A methionine sits on a helix of HycI, a bacterial hydrogenase maturation peptidase, with nonpolar and charged neighbours around it. Against this site lies a 67-residue minibinder that presents two helices.

Target sequence: MLDILKPDQQGITLIITVGNTLRQDDGVAPLIAEQLLSTKSEILNNLKILNVNDKPENAIDEAVKIKPAKTVIIDAADFGGRVGETRIIPHDQIPETTLSTHTFPLAIIAKMIEQDTGSPVYFLGIQPGKMGWGEGLSPEVEKTADQIIKSLRKKSKPNLDKNS

Starting binder: MRRLTAAEKQARRKALYQEIISRYHGIHRRIMGNKSLSKRERRRLLKQAERELLAMYKRESAEIDRR

A model of the two together, with the target as the first chain:
């Protein structure tokens, strides 16, 4: 399922990360963005990262300026999976999750971005384990964050391409 | 009527979706505080509010674009 995060052809893929780093696993998406942005030169070409923390309304103006070919919103979401499991969540199921306040603004924001950019918006949910006050990710969620980060970075040895 | 710049249109759109989010939180608070509603009824009413607020966004965003 991580293939939706990868840019295709010449279009920009916009990654929007939403969450709260003070709420344990609810911080997973912002932490992914913080790690990627700390080494911007290693991020795949045609990929843009926009971390909005717990203020997803801040994404709309920037998404309209970028005019991406697709947008993926990453957030912790309770879809009844195993801790650290990822899932693409259909728009009509976002309001039916247990975090309706956060989910409802994201569903509306996704529709606003789709309307204004003319391109699809996907939700990538990461199943949390702990959502209490505090910093730090559960081990399963941290492993998933590392997998996502690795998938969005260039290979560590770019000169291994001997076919050019 | 004065024509809006792109930046002014963006500022008005940001204010619009912030108002919509604020209205949703108020609706959510009222629905969740109503103890005579079942959990299923609360979710139905919140989904209805989502539809109405999205329709409002679409109408008012089009008005901003015309200016």
């Amino acid at each position: 399922m991580l293939d939706i995060l990868k840019p295709d052809q010449q279009g920009i893929t916009l990654i929007i990360t939403v969450g709260n780093t003070l709420r344990q696993d609810d911080g997973v998406a912002p932490l992914i963005a913080e790690q990627l942005l700390s080494t911007k030169s290693e991020i795949l070409n045609n990929l843009k990262i926009l971390n909005v923390n717990d203020k997803p309304e801040n994404a709309i103006d920037e998404a309209v300026k970028i005019k991406p070919a697709k947008t993926v919103i990453i957030d912790a979401a309770d879809f009844g999976g195993r801790v650290g499991e990822t899932r693409i969540i259909p728009h009509d199921q976002i309001p039916e999750t247990t975090l309706s306040t956060h989910t409802f603004p994201l569903a509306i924001i996704a529709k606003m971005i789709e309307q204004d950019t003319g391109s699809p918006v996907y939700f990538l949910g990461i199943q949390p384990g702990k959502m209490g006050w505090g910093e730090g990710l559960s081990p399963e969620v941290e492993k998933t964050a590392d997998q996502i980060i690795k998938s969005l970075r260039k290979k560590s040895k770019p000169n291994l391409d001997k076919n050019s | 009527m004065r024509r809006l710049t792109a930046a002014e249109k963006q500022a008005r759109r940001k204010a619009l979706y912030q108002e919509i989010i604020s209205r949703y939180h108020g609706i959510h608070r009222r629905i969740m505080g109503n103890k005579s509603l079942s959990k299923r009824e609360r979710r139905r009413l919140l989904k209805q509010a989502e539809r109405e607020l999205l329709a409002m966004y679409k109408r008012e965003s089009a008005e901003i674009d015309r200016r």

That methionine is target M112, and binder residues Y17, I20 and Y57 all rest on it. Every structure and binding effect here is computed from modelled interfaces, and none is measured. Each variant mutates the baseline, the best binder so far, and is compared with it.

## Position 10

Binder Q10, on helix 1, only grazes target D61. Is Q10N expected to increase affinity?

Prediction: No; no change is expected. The shorter amide finds no lasting partner, and there was probably little to lose. The starting design remains the baseline.

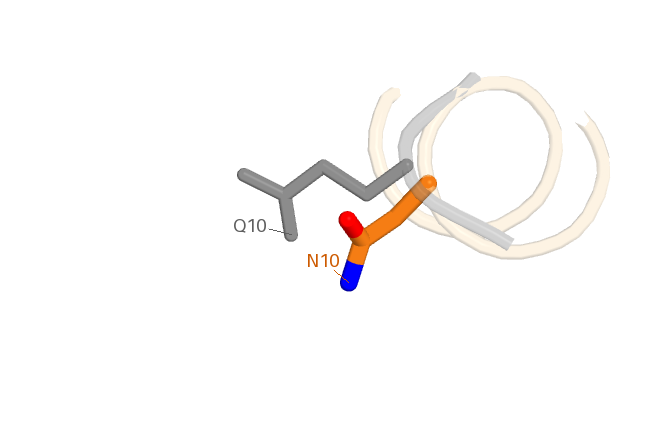
Q10N, with the old side chain gray and the new one orange; target residues, blue in close-ups, are too distant to appear here. Each close-up shows one of several predicted models, with close polar atoms joined by dashes; a bond that most other predictions lack is treated as absent in the text.

## Positions 13 and 57

Binder R13 forms a salt bridge with target D116, while Y57, on helix 2, hydrogen-bonds to that aspartate and lies against target M112. What does R13E/Y57V do to the interaction?

Prediction: It loosens the modelled interaction, and the binder cannot be placed reliably. Glutamate may repel target D116, and valine may be too short to cover M112, but the effects cannot be separated.

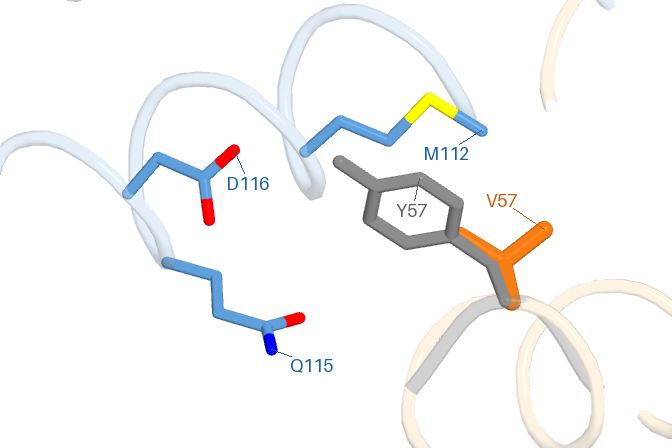
Y57V overlaid on the baseline pose, with target M112, Q115 and D116.

## Positions 13 and 50

Binder R13 pairs with target D116, and E50, on helix 2, leans on target I108. Does R13M/E50N compromise binding?

Prediction: Yes, binding is predicted to suffer. No dependable arrangement emerges. Methionine cannot keep the salt bridge, and asparagine offers little nonpolar surface to target I108; either could matter.

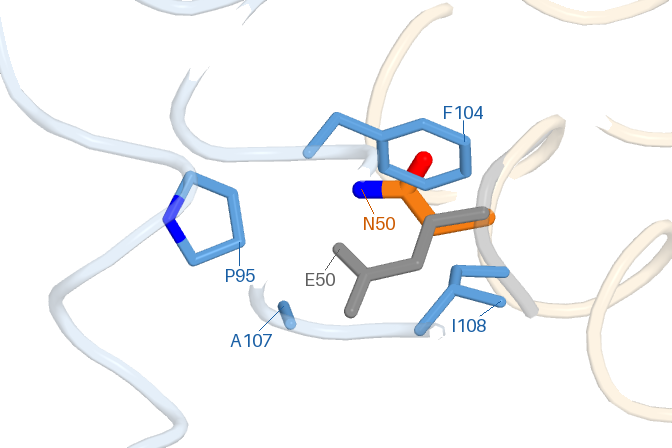
E50N overlaid on the baseline pose, near target P95, F104, A107 and I108.

## Positions 17, 20, 43 and 46

Binder Y17 touches target E57, I60 and M112, and binder I20 shares that methionine. On helix 2, R43 brushes target E96 and L46 has no regular partner. Is Y17W/I20L/R43K/L46I enhancing, neutral or detrimental?

Prediction: Neutral for computed affinity, so the baseline stands. W17 spreads across target I60, D61, V64, M112 and D116, hydrogen-bonding to the last, which binder R13 now also presses against. L20 keeps the methionine contact, while K43 and I46 stay free. A broader footprint need not bring a predicted gain.

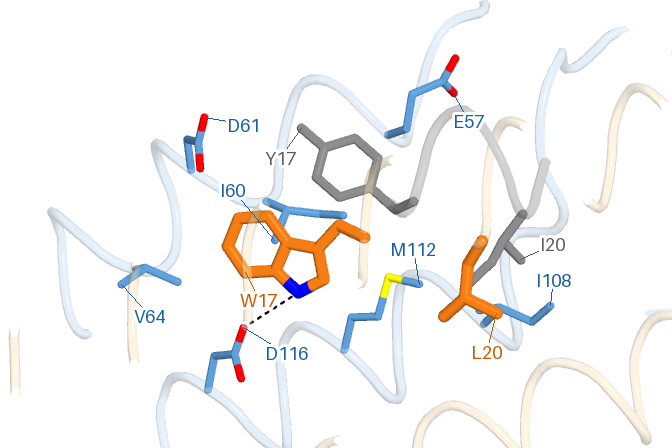
Y17W/I20L among target residues including I60, D61, M112 and D116.

## Position 50

Binder E50 is a charged residue lying against nonpolar target I108. How would E50F change the interaction?

Prediction: It would be expected to weaken it. The binder's placement becomes uncertain. A ring seems a natural partner for isoleucine, but this spot may lack room for one.

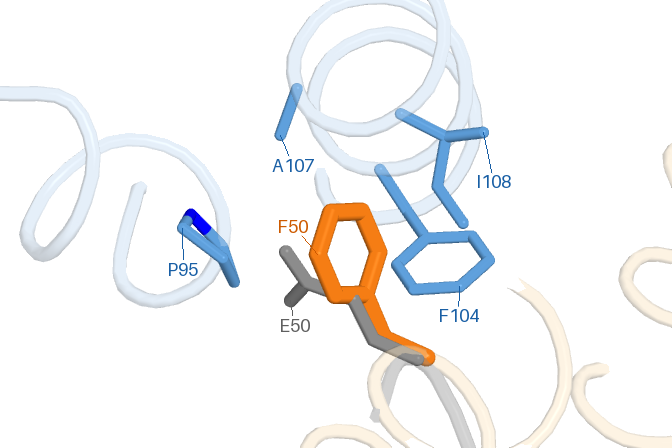
E50F overlaid on the baseline pose, near target P95, F104, A107 and I108.

## Positions 24, 46, 49 and 57

Binder Y24 covers target F104 and P105, and binder Y57 engages target M112 and D116. The binder's L46 and A49 make no consistent contact. Is Y24E/L46F/A49P/Y57L expected to increase affinity?

Prediction: No; a decrease is expected. The modelling settles on no clear complex. Two contacting rings are removed and a proline may distort helix 2, so no single mutation can be blamed.

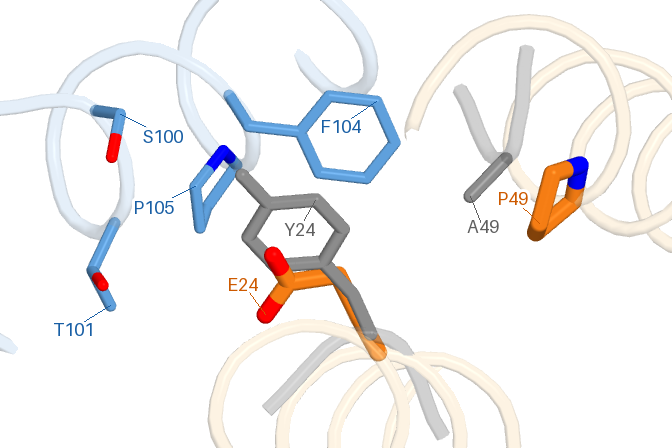
Y24E/A49P overlaid on the baseline pose, with target S100, T101, F104 and P105.

## Position 58

Binder K58, on helix 2, just reaches target Q115. What does K58L do to the interaction?

Prediction: It tightens the modelled interaction. L58 settles against target K111. Leucine probably suits the hydrocarbon stem of that lysine, and removing a positive charge may also relieve repulsion. K58L joins the baseline.

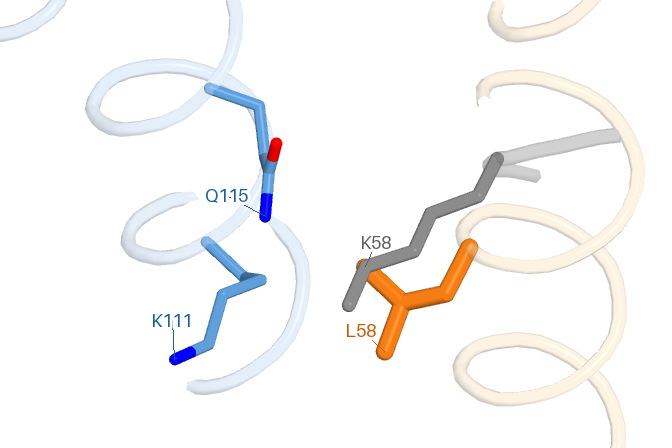
K58L beside target K111 and Q115.

## Position 14

Binder K14, on helix 1, makes only glancing contact with target D61. Does K14N compromise binding?

Prediction: Yes, predicted binding is badly compromised, with no trustworthy placement of the binder. So faint a contact does not explain so large a loss, though lysine may supply longer-range attraction to this acidic patch.

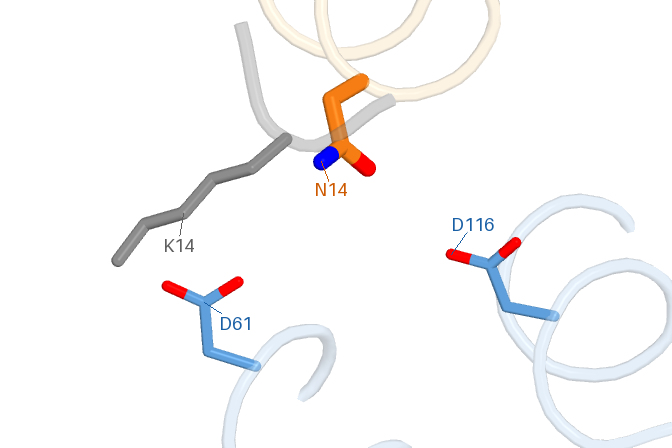
K14N with target D61 and D116.

## Position 25

Binder H25, on helix 1, lies against target E57 and hydrogen-bonds to it. How would you classify H25F: enhancing, neutral or detrimental?

Prediction: Enhancing for computed affinity. F25 gives up the hydrogen bond but stays on target E57 and also reaches F104. Elsewhere, binder H28 and K47 gain hydrogen bonds to the target backbone at T101 and P95, respectively, and binder L46 meets T101. Contact between the two rings may help seat this end of the binder. H25F is carried forward with K58L.

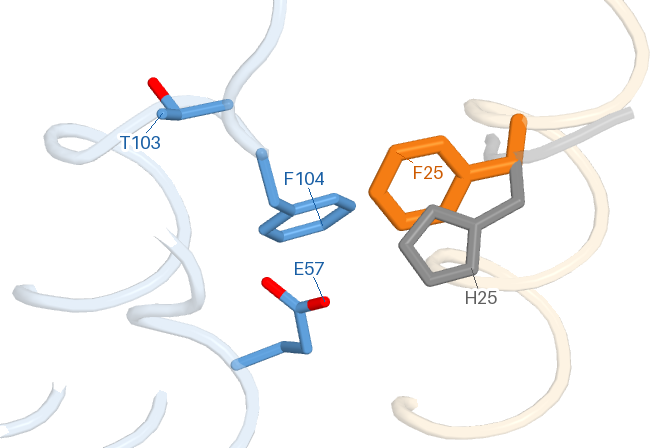
H25F beside target E57, T103 and F104.

## Position 58 again

Binder L58 now rests on target K111. How would L58R change the interaction?

Prediction: It would be expected to weaken it greatly. R58 merely skims target Q115, and the contacts that binder H28, L46 and K47 just gained disappear. Like the original lysine, arginine puts a positive charge near target K111, which likely makes it a poorer neighbour than leucine.

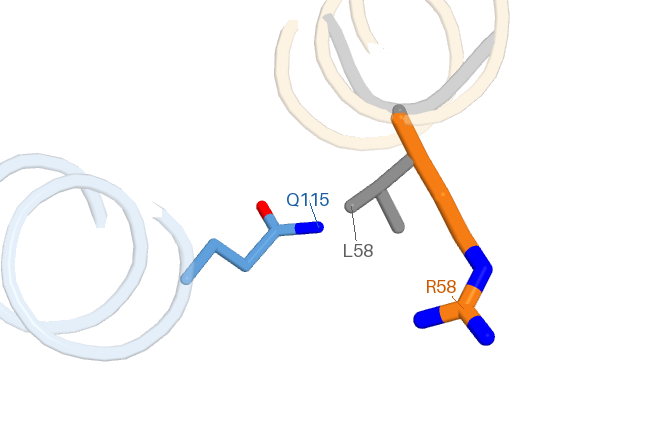
L58R near target Q115, with the old binder overlaid on the new pose.

## Position 57

In the current baseline, binder Y57 spans target K111, M112 and Q115. Is Y57N expected to increase affinity?

Prediction: No; a decrease is expected. N57 still touches target M112 and hydrogen-bonds to Q115 and D116, but the binder shifts. Its Y17, I21 and Y24 pick up target D61, I109 and I108, respectively, while its R13 loses the salt bridge, I21 leaves target F104 and F25 leaves target E57. New hydrogen bonds apparently cannot replace the broad face of a ring.

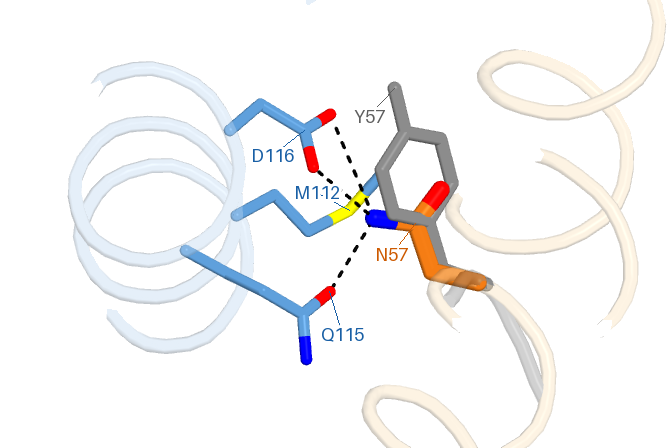
Y57N with target M112, Q115 and D116, the old binder overlaid on the new pose.

## Positions 13, 24, 58 and 61

Binder R13 bridges to target D116, Y24 covers target F104 and P105, L58 meets target K111, and S61 grazes target Q115. What does R13Y/Y24F/L58H/S61D do to the interaction?

Prediction: It sharply loosens the modelled interaction, leaving the geometry unresolved. Giving up both the salt bridge and the favored leucine is a plausible cause, although no mutation is isolated here.

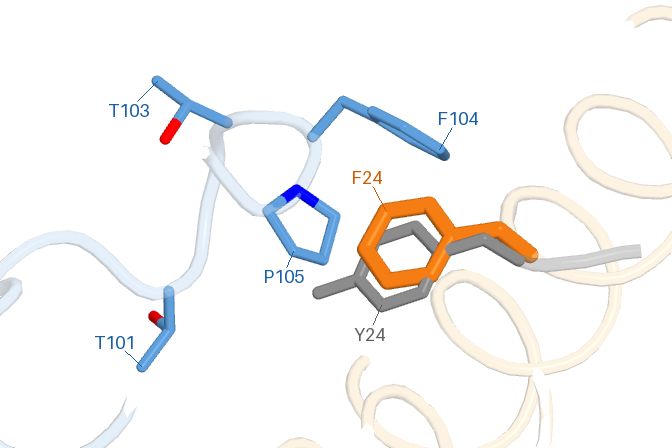
Y24F overlaid on the baseline pose, with target T101, T103, F104 and P105.

## Position 54

Binder L54, on helix 2, nestles against target I108 and K111. Does L54V compromise binding?

Prediction: Yes, a large loss is predicted. V54 keeps target I108 but no longer reaches K111, and binder L46 and K47 lose their holds on target T101 and P95. One carbon less may be enough to unsettle the helix's fit.

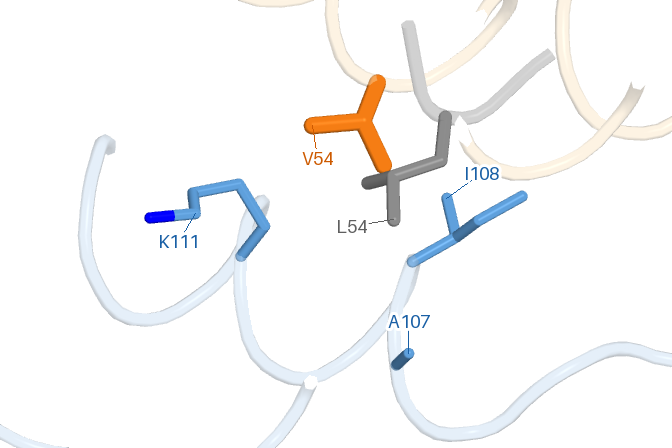
L54V beside target A107, I108 and K111.

## Positions 10, 13, 17 and 58

Binder Q10 lightly touches target V64 and D116, and R13 pairs with that aspartate. Binder Y17 lies on target I60 and M112, and L58 on target K111. Is Q10Y/R13N/Y17L/L58Q enhancing, neutral or detrimental?

Prediction: Strongly detrimental to computed affinity. With no credible bound structure, we can only infer that lost charge pairing and reduced nonpolar contact add up.

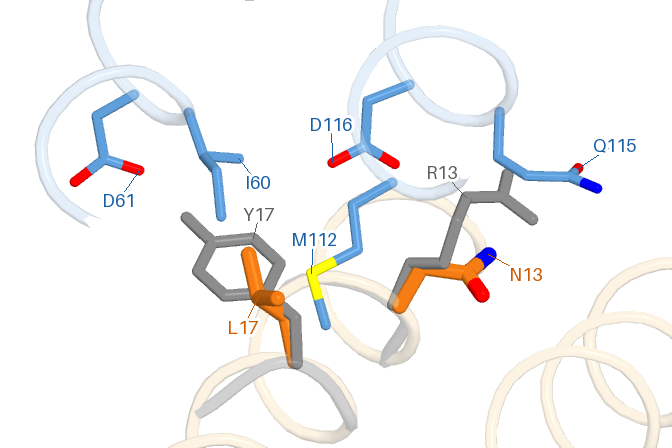
R13N/Y17L overlaid on the baseline pose, near target I60, D61, M112 and D116.

## Positions 20 and 61

Binder I20 sits on target M112, while binder S61 scarcely reaches target Q115. How would I20Y/S61T change the interaction?

Prediction: It would be expected to weaken it severely. How the binder would sit is unclear. Leucine was tolerated at position 20 in an earlier combination, so crowding by the larger tyrosine is a reasonable suspicion, though S61T may contribute.

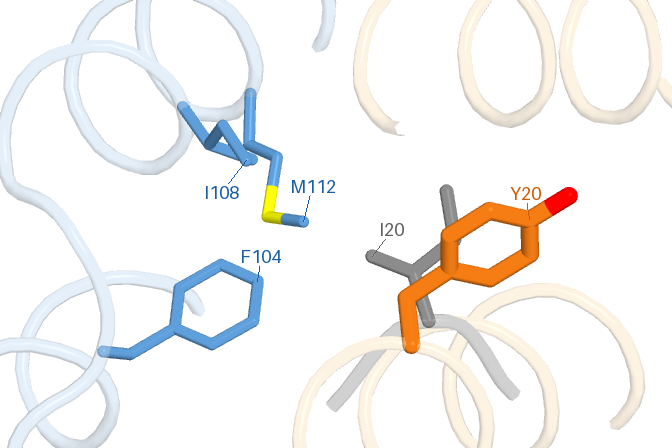
I20Y with target F104, I108 and M112.

## Position 54 again

Return to binder L54 and its partners, target I108 and K111. Is L54P expected to increase affinity?

Prediction: No; a large decrease is expected. P54 retains only target K111, and binder H28, L46 and K47 lose their contacts with target T101 and P95. Binder Y17 gains target D61 and binder Y57 gains target D116, without making up the difference. Proline probably disturbs the helix and, like valine, lacks leucine's reach.

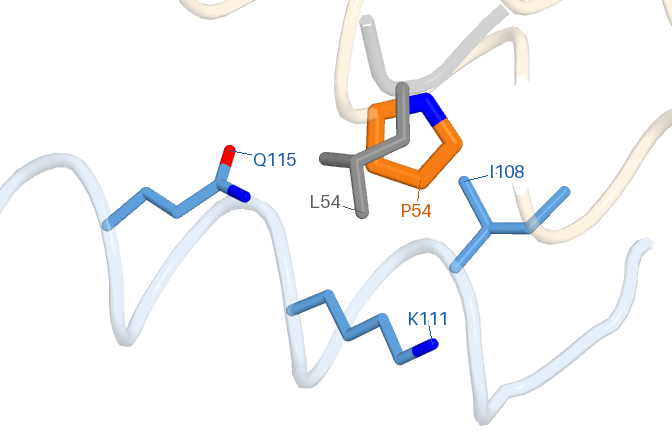
L54P near target I108, K111 and Q115, with the old binder overlaid on the new pose.

## Positions 17 and 57

Binder Y17 contacts target I60 and M112, and binder Y57 contacts target K111, M112 and Q115. What does Y17R/Y57F do to the interaction?

Prediction: It greatly tightens the modelled interaction. R17 keeps both nonpolar partners and forms salt bridges with target D61 and D116, while binder R13 gives up its own bridge. F57 preserves the tyrosine's packing. Arginine seems well matched here, with a stem for the nonpolar surface and a charged tip for the acids, but neither mutation is tested alone. Both enter the baseline.

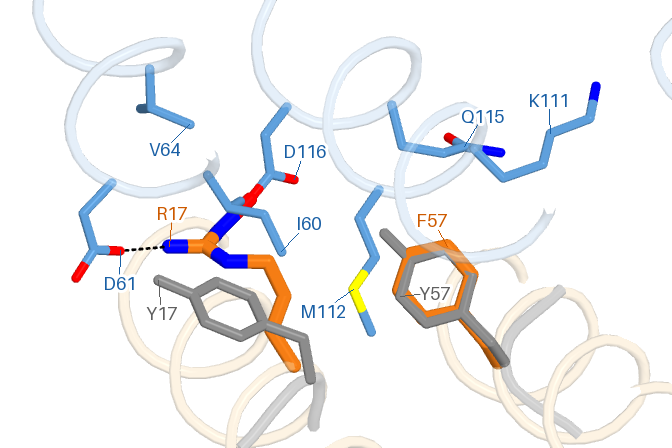
Y17R/Y57F among target residues including I60, D61, K111, M112 and D116.

## Positions 47, 50, 51 and 54

On helix 2, K47 hydrogen-bonds to target T98 and the backbone of P95. Binder E50 lies against target P95, P105 and I108, R51 has no stable partner, and L54 meets target I108 and K111. Does K47I/E50T/R51Y/L54I compromise binding?

Prediction: It doesn't; binding is predicted to strengthen. I47 rests on target P95 and E96, and T50 keeps the glutamate's partners. Y51 lies on target P95 and hydrogen-bonds to the backbone of D92, while I54 meets target A107 and I108. Binder R43 adds a hydrogen bond to the target backbone at E96, and binder L53 reaches target I108. Uncharged side chains probably suit the surface around the proline, though credit belongs to the group. All four are kept.

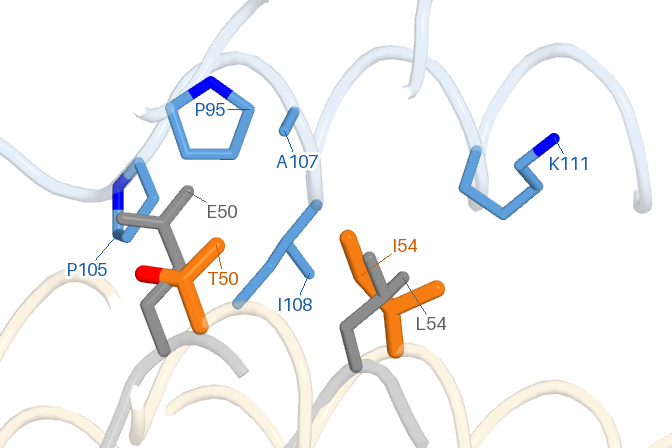
E50T/L54I with target P95, P105, A107, I108 and K111.

## What does this target want?

The best design overall carries Y17R/H25F/K47I/E50T/R51Y/L54I/Y57F/K58L. It is predicted to bind far better than the start, and its interface is modelled with confidence.

Final binder: MRRLTAAEKQARRKALRQEIISRYFGIHRRIMGNKSLSKRERRRLLIQATYELIAMFLRESAEIDRR

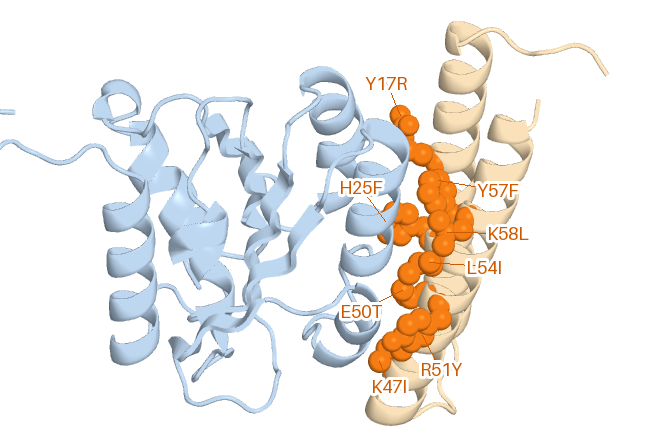
The final complex, with the target pale blue, the binder pale orange and the mutated side chains as orange spheres.

On helix 1, the predictions favor positive charge facing the target's acids: binder R17 bridges target D61 and D116, binder K14 now bridges D61, and binder R13 rests on D116. They also favor an aliphatic side chain at binder position 20 for target M112, and rings at 24 and 25 around target F104.

On helix 2, they favor a largely nonpolar face. That means an aromatic ring at 57 over target M112, leucine at 58 against target K111, and leucine or isoleucine at 54 against target I108. Binder I47, T50 and Y51 are favored as a set around target P95.

The predictions argue against asparagine at binder positions 14 or 57, phenylalanine at 50, valine or proline at 54, and positive charge at 58. Tyrosine at 20 and replacements of R13 or Y24 also look risky, though they appear only alongside other mutations.